The target was a glutaredoxin domain-containing protein from commelinid plants: MGAAALSIDGAEEAPEERVGRLIQENPAVIFSRRGCCMSHVMKRLLAAVGAHPAAIELEEADEEKAAAAAGGGGLPTLFVGGVAVGGLEGLVGLHLRDHLVPMLREAGALRS

The starting binder was an antibody Fv: VH: QITLKESGPTLVKPTQTLTLTCTFSGFLLKFSVVRISWIRQPPGKALEWLASINSKDEKSYNPSLKSRLTVTKDTSKNQVVLTMTNMDPVDTATYYCARVVLDGFDYWGQGTLVTVSS VL: DIQMTQSPSSLSTSVGDRVTITCRASQDIDMWLAWYQQKPGKAPKLLIYDAALLQQGVASRFSGSGSGTDFTFTISSLQPEDVATYFCQQGDSYVYTFGQGTKLEIK

The two are predicted to dock like this:
Amino acid sequence: MGAAALSIDGAEEAPEERVGRLIQENPAVIFSRRGCCMSHVMKRLLAAVGAHPAAIELEEADEEKAAAAAGGGGLPTLFVGGVAVGGLEGLVGLHLRDHLVPMLREAGALRS
Amino acid sequence: QITLKESGPTLVKPTQTLTLTCTFSGFLLKFSVVRISWIRQPPGKALEWLASINSKDEKSYNPSLKSRLTVTKDTSKNQVVLTMTNMDPVDTATYYCARVVLDGFDYWGQGTLVTVSS
Amino acid sequence: DIQMTQSPSSLSTSVGDRVTITCRASQDIDMWLAWYQQKPGKAPKLLIYDAALLQQGVASRFSGSGSGTDFTFTISSLQPEDVATYFCQQGDSYVYTFGQGTKLEIK
């Protein structure tokens, strides 16, 4: 699954509305800065449990809106079922407690 | 930004039915992992969970109050409705609407005080 | 019905002190436990979920630990703004039960 960049150049939709829509439309989505190594690690861990999140690379102008949508957290950030999980620390924490897979399944992010 | 807001009567007479509406924004009730819940808090006392509902209309109720509670949703209006029958003065409390994912209520409304009195 | 027993019921301590609050479940709830802060007249604020995971935007001085039936909440260095009532809450099997709370004050 390839990364998609959000652009606001002439777009119908405000950046914060676009980020909000992507969060609500995807069972799992990662927002990251271009070239973020941490987002690749997160995608690999998710793939290991059978999840393939949408991956959205943000342009600099949109980064503030994504962080606001995540409740003030930084990038990269993962959303599962519209709920901010945060970065690698949050993802790994859920996984080590065996609560990541239940969350992904309940969000519809797993094929089972 | 995610918000939830409770609306409904603030004064109810004993034996009447309470109906409260939660209107939420900043998210959709779309993924079944997300539930909208009702929790109450009598003045000076512990929180008490009442009911929850998700996008697939899966519902859960506090077992001690189940016979008095009904939770429903209207997804087109981003609303969840609680009905509680046979109100009594001991049911006087602040009623909260909150969002829960797995085991945590991550966003709460401001709450509405409902007084049950003659 | 899962009962949550929280202790102490109140605690008075000094700015900078370590604060520890415990919560015991009447049966095994795995790690399905959350901790909340509530200030007078306001809704609770989620601090810790899944027993030990810090909610986004919450200060790192707050932490949680435990599993099964015994859980601990810690404030590593108490700040003036931490004066509040703290609650634990179990969420096993989509039924939720709250502790009675611990009122935290500064001497």

Binder residues are marked HC (heavy chain) or LC (light chain) and numbered sequentially along each chain. Unmarked residues belong to the target. All structures and effects were computed, and none was measured experimentally.

The site combined helical residues, including Q24, R97, H99, M103 and E106, with the loop and strand from G81 to V83. The HC loops covered Q24, V83 and the area around E106, while the LC gathered mainly around R97 and H99. Each step altered the template, meaning the best design so far, and was compared with it.

In step 1, binding of the HC R99Y variant was examined, and the prediction was a loss. The arginine had only grazed G82 and V83. The variant could not be placed reliably on the target, so its contacts were unknown, but a rigid ring may have fitted poorly.

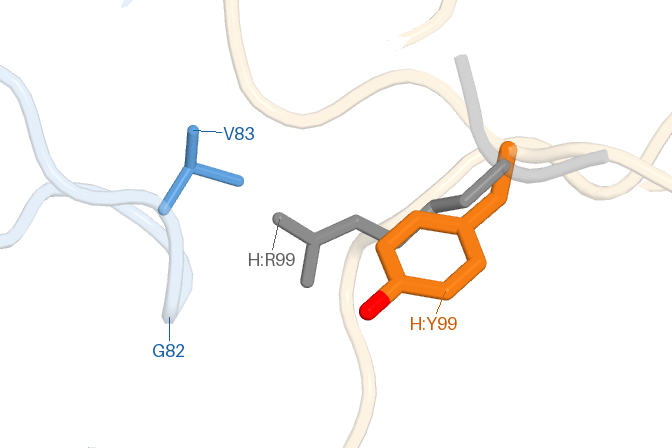
HC R99Y is overlaid on the template pose, with the old side chain gray, the new one orange, and target residues G82 and V83 blue. These views use one predicted model apiece and draw its polar contacts as dashes; the text follows the consensus of the predictions, so the two can differ.

Relative to the template, LC D50E in step 2 was predicted to bind worse. The aspartate had rested against H99 and hydrogen-bonded to it. Glutamate kept the charge but added a methylene, suggesting that reach mattered here.

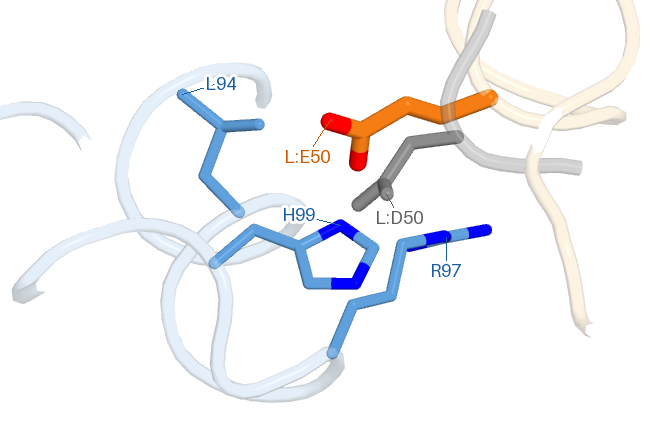
LC D50E is shown with L94, R97 and H99.

For LC L53E in step 3, the modelled interface was weaker. Leucine had lain against G93, L94 and R97. Although glutamate could in principle pair with R97, this patch apparently preferred a nonpolar partner.

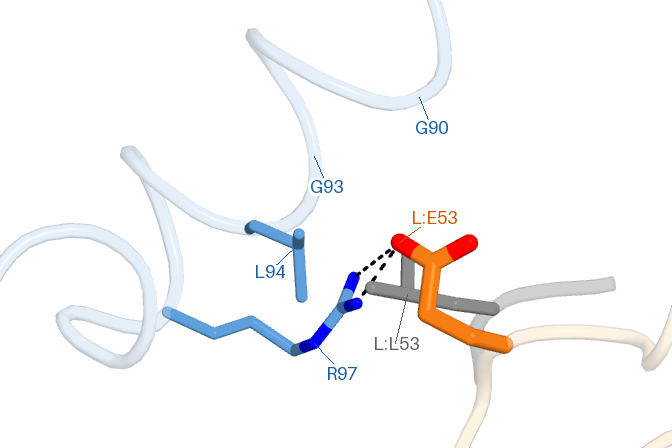
LC L53E is shown with G93, L94 and R97.

In step 4, predicted engagement by the LC A52Q variant waned. Alanine had made only glancing contact with R97, too little to explain the loss.

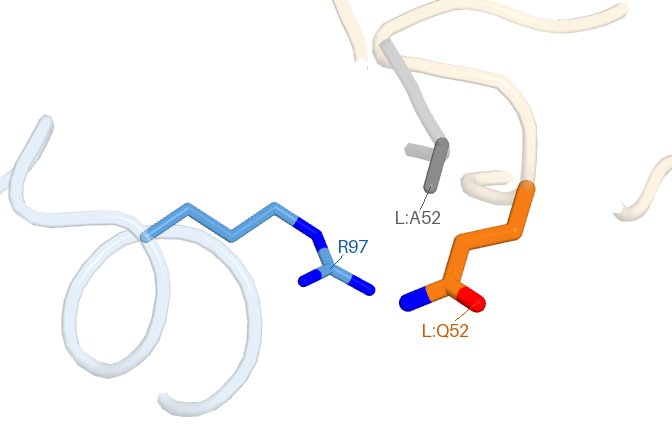
LC A52Q is shown with R97.

Step 5 examined HC K30I with HC V34F, and the computed result was a loss. Isoleucine could not reproduce the lysine's hydrogen bond to the Q24 backbone, and phenylalanine added bulk where valine had just brushed G81 and V83. Either swap could have been responsible.

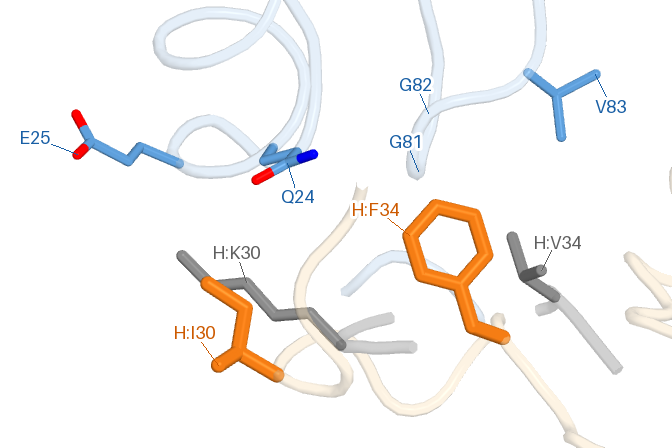
HC K30I and HC V34F are shown with Q24, G81 and V83.

The pairing of HC V33I and LC L53V in step 6 was expected to bind worse than the template. One swap enlarged a side chain seated against M103, E106 and A107, while the other shortened the one covering G93, L94 and R97.

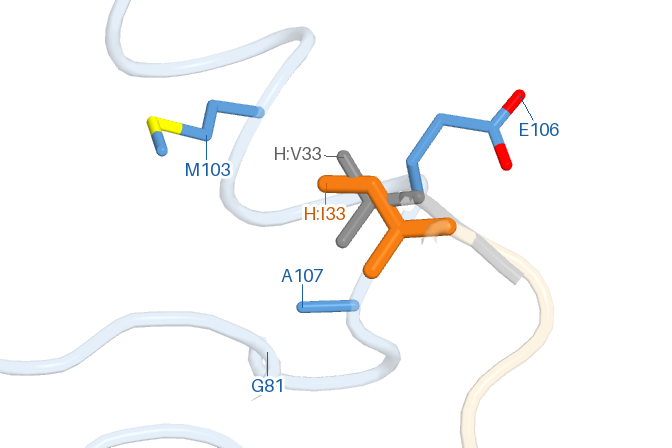
HC V33I is shown with M103, E106 and A107.

For HC V33I alone, in step 7, the predicted interface was also weaker. Valine had combined its packing with a main-chain hydrogen bond to the E106 backbone. One extra carbon was enough to do harm, which suggested a close fit.

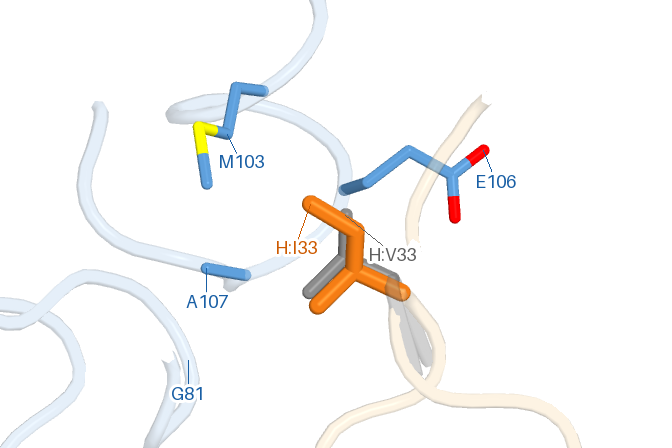
HC V33I is shown with G81, M103, E106 and A107.

With HC S32M in step 8, modelled engagement intensified, and the variant became the template. Serine had hydrogen-bonded to the E106 backbone through its side chain. Methionine did so through its main chain, while HC L28 lost a backbone hydrogen bond to Q24. The hydroxyl was thus dispensable, and the loop may have settled more favorably against E106.

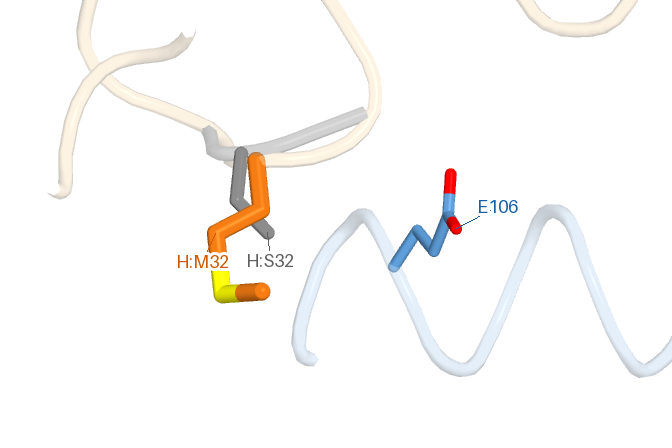
HC S32M is shown with E106.

Step 9 examined LC L53V on this new template, and the prediction was a large loss. The shorter, beta-branched valine may have failed to span G93, L94 and R97 as leucine had, although no dependable model of the complex was available to confirm this.

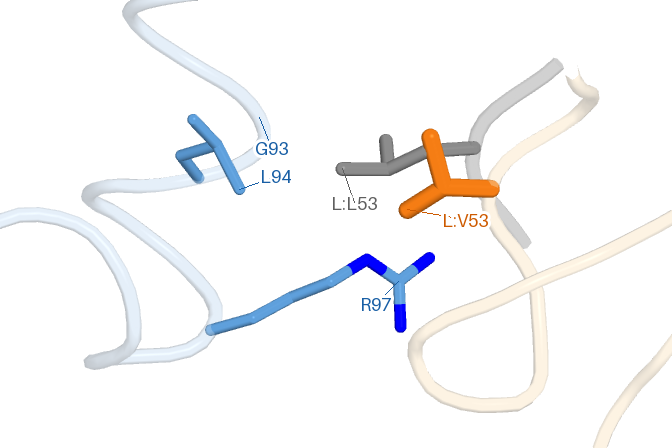
LC L53V is shown with G93, L94 and R97.

In step 10, HC V33K with HC R35N was predicted to bind far worse. The first swap put a long, charged side chain into valine's seat among G81, M103, E106 and A107. The second removed a salt bridge that the arginine made with E106 in this template. Both were plausible costs.

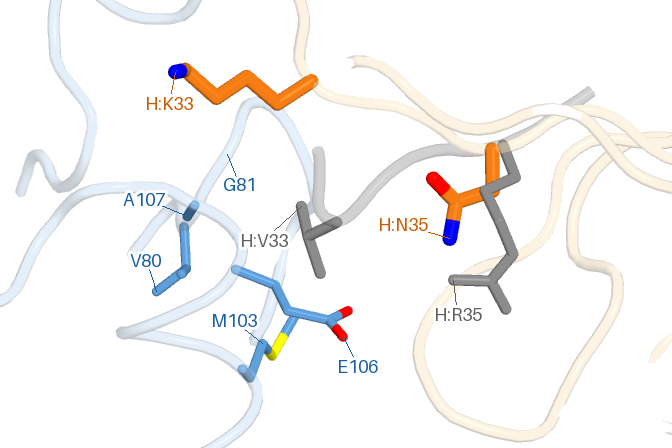
HC V33K and HC R35N are overlaid on the template pose near M103, E106 and A107.

For HC F27S with HC L28H in step 11, the computed interface was much weaker. Leucine had packed against Q24, which phenylalanine scarcely reached. Making both positions more polar may have disturbed that packing or the shape of the loop.

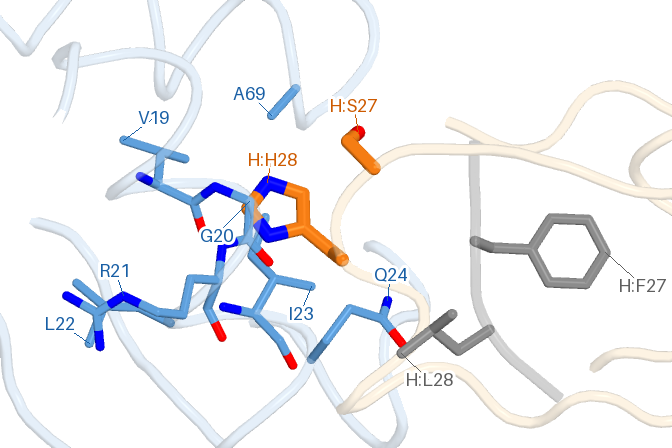
HC F27S and HC L28H are overlaid on the template pose near I23 and Q24.

In step 12, with LC D50Y and LC Y94A, predicted engagement waned sharply. In this template the aspartate held R97 through a salt bridge and a backbone hydrogen bond, and it still bonded to H99. LC Y94 only skimmed E106. Loss of the carboxylate seemed the likelier cause, but the swaps were not tested separately.

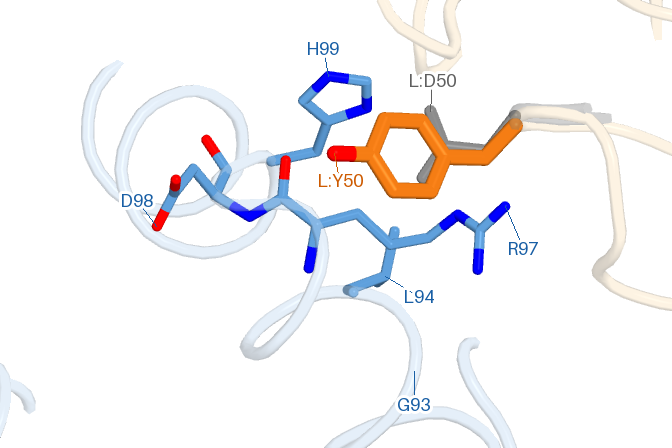
LC D50Y is overlaid on the template pose near R97 and H99.

Step 13 examined HC R99K, and the result was a large predicted loss. Lysine preserved the charge, and the arginine's marginal contacts with G82 and V83 offered no explanation. The guanidinium group may have had a structural role within the antibody.

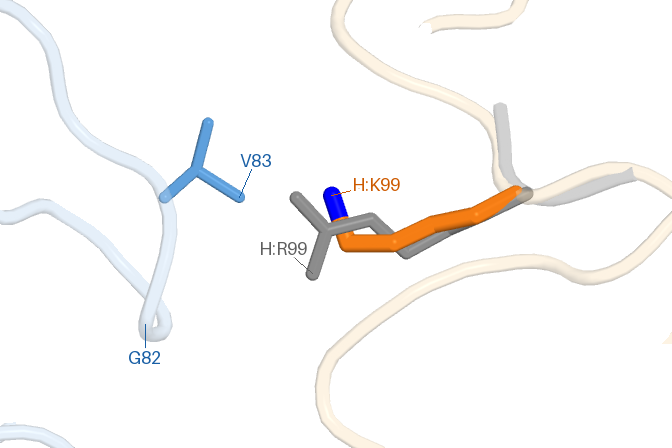
HC R99K is overlaid on the template pose near G82 and V83.

Relative to the template, LC W32G in step 14 was predicted to bind better, and it was carried forward. Tryptophan had leaned on H99, whereas glycine made no persistent contact. New packing appeared between HC L102 and H99, HC M32 and E106, and HC V33 and V83. Meanwhile LC M31 released R97, and LC L53 released G93 and L94. Removing the bulky ring may have let the HC sit closer at the expense of some LC contacts.

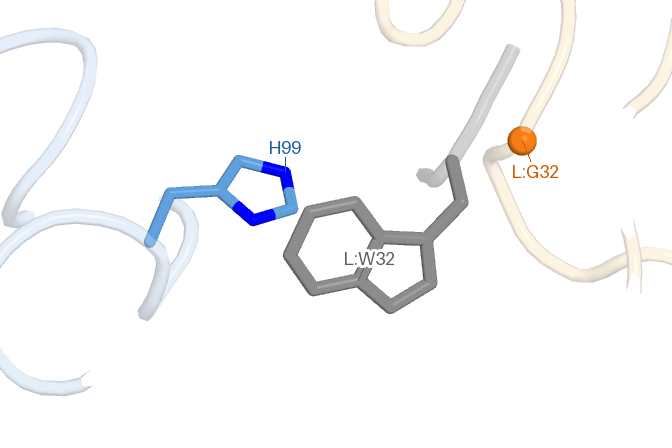
LC W32G is shown with H99.

For HC V33P with LC Y94F in step 15, the modelled interface was far weaker. Valine had nestled against V83, M103, E106 and A107, and proline's constrained backbone may have distorted that fit. The tyrosine had hardly reached E106, though a cost from losing its hydroxyl could not be excluded.

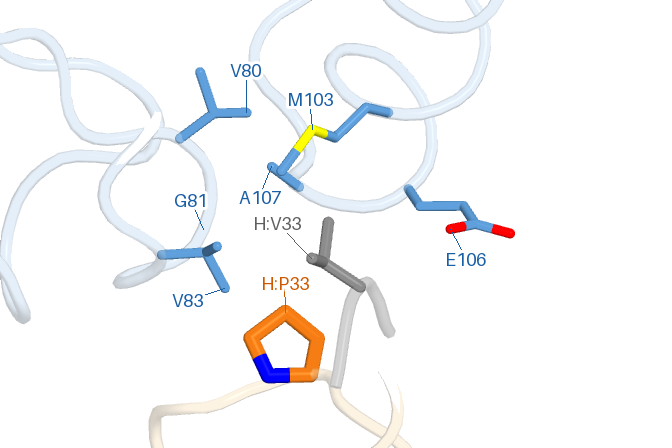
HC V33P is overlaid on the template pose near V83, M103, E106 and A107.

In step 16, computed engagement by the HC R99L variant fell steeply. Aromatic, cationic and aliphatic replacements had now all done worse than arginine. Its faint contact with G82 and V83 did not account for this, again suggesting an indirect role.

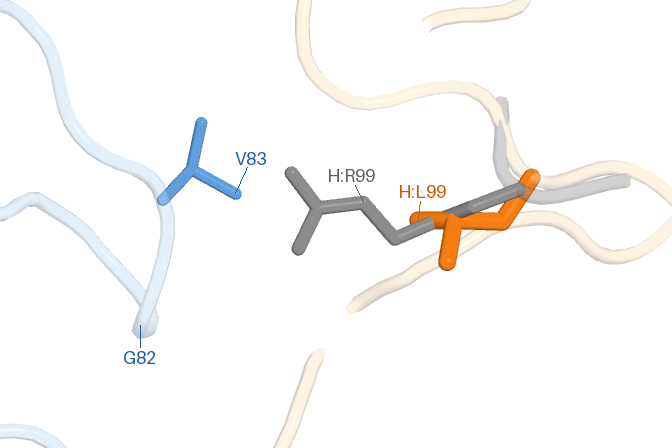
HC R99L is overlaid on the template pose near G82 and V83.

Step 17 examined LC L53V with LC V95P, and the prediction was a gain, so both were kept. Valine packed against R97 as leucine had, and neither residue at LC position 95 made lasting contact with the target. LC Q56 gained packing against G71 and a hydrogen bond to its backbone, while LC D50 exchanged its backbone hydrogen bond to R97 for packing.

LC L53V alone had been costly in step 9, when leucine still covered G93 and L94. Those contacts had since gone, perhaps making a shorter side chain acceptable. Alternatively, proline may have helped by stiffening its loop. Neither swap could be given sole credit.

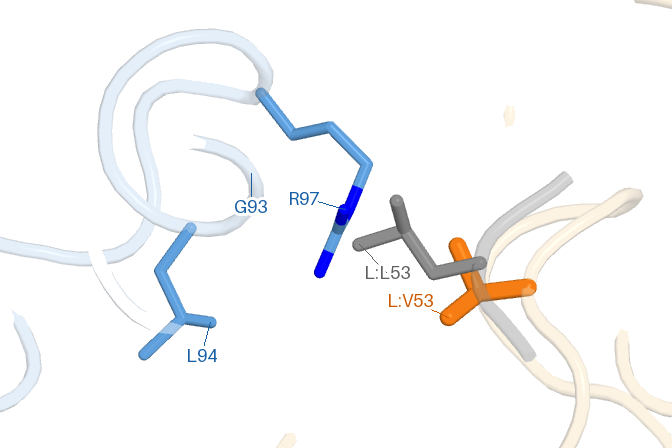
LC L53V is shown with G93, L94 and R97.

The best design carried HC S32M, LC W32G, LC L53V and LC V95P. It was predicted to bind far better than the start, with moderate confidence in the modelled interface.

Its sequence was: VH: QITLKESGPTLVKPTQTLTLTCTFSGFLLKFMVVRISWIRQPPGKALEWLASINSKDEKSYNPSLKSRLTVTKDTSKNQVVLTMTNMDPVDTATYYCARVVLDGFDYWGQGTLVTVSS VL: DIQMTQSPSSLSTSVGDRVTITCRASQDIDMGLAWYQQKPGKAPKLLIYDAAVLQQGVASRFSGSGSGTDFTFTISSLQPEDVATYFCQQGDSYPYTFGQGTKLEIK

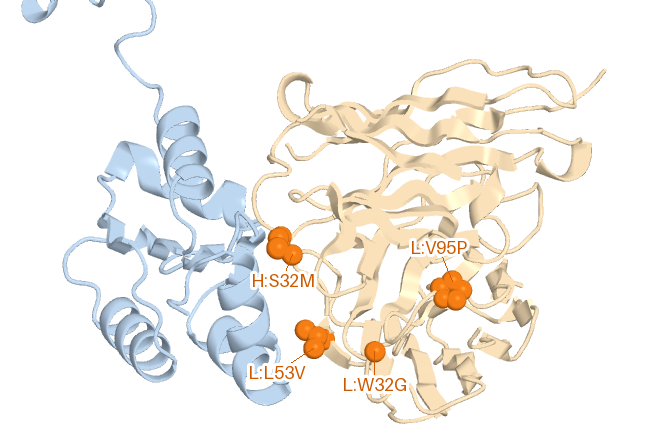
The whole complex is shown with the target pale blue, the binder pale orange, and side chains that differ from the start as orange spheres.

Overall, the predictions favored a largely nonpolar HC surface supported by hydrogen bonds to the target's backbone. HC L28 and HC F31 packed around Q24, HC V101 met V83, and HC L102 met H99, while HC K30 and HC M32 bonded to the backbone at Q24 and E106, respectively. The patch formed by V83, M103, E106 and A107 suited a compact valine at HC position 33. On the LC side, R97 and H99 were best served by a short acid at LC position 50 and a nonpolar side chain at LC position 53, with the polar LC Q56 reaching G71. Glycine was preferred to tryptophan at LC position 32.

The predictions argued against enlarging HC V33, lengthening LC D50, placing an acid at LC position 53, or replacing HC R99 despite its sparse contacts. They favored valine at LC position 53 only in the company of LC G32 and LC P95, so the value of that swap had to be judged with the rest of the design.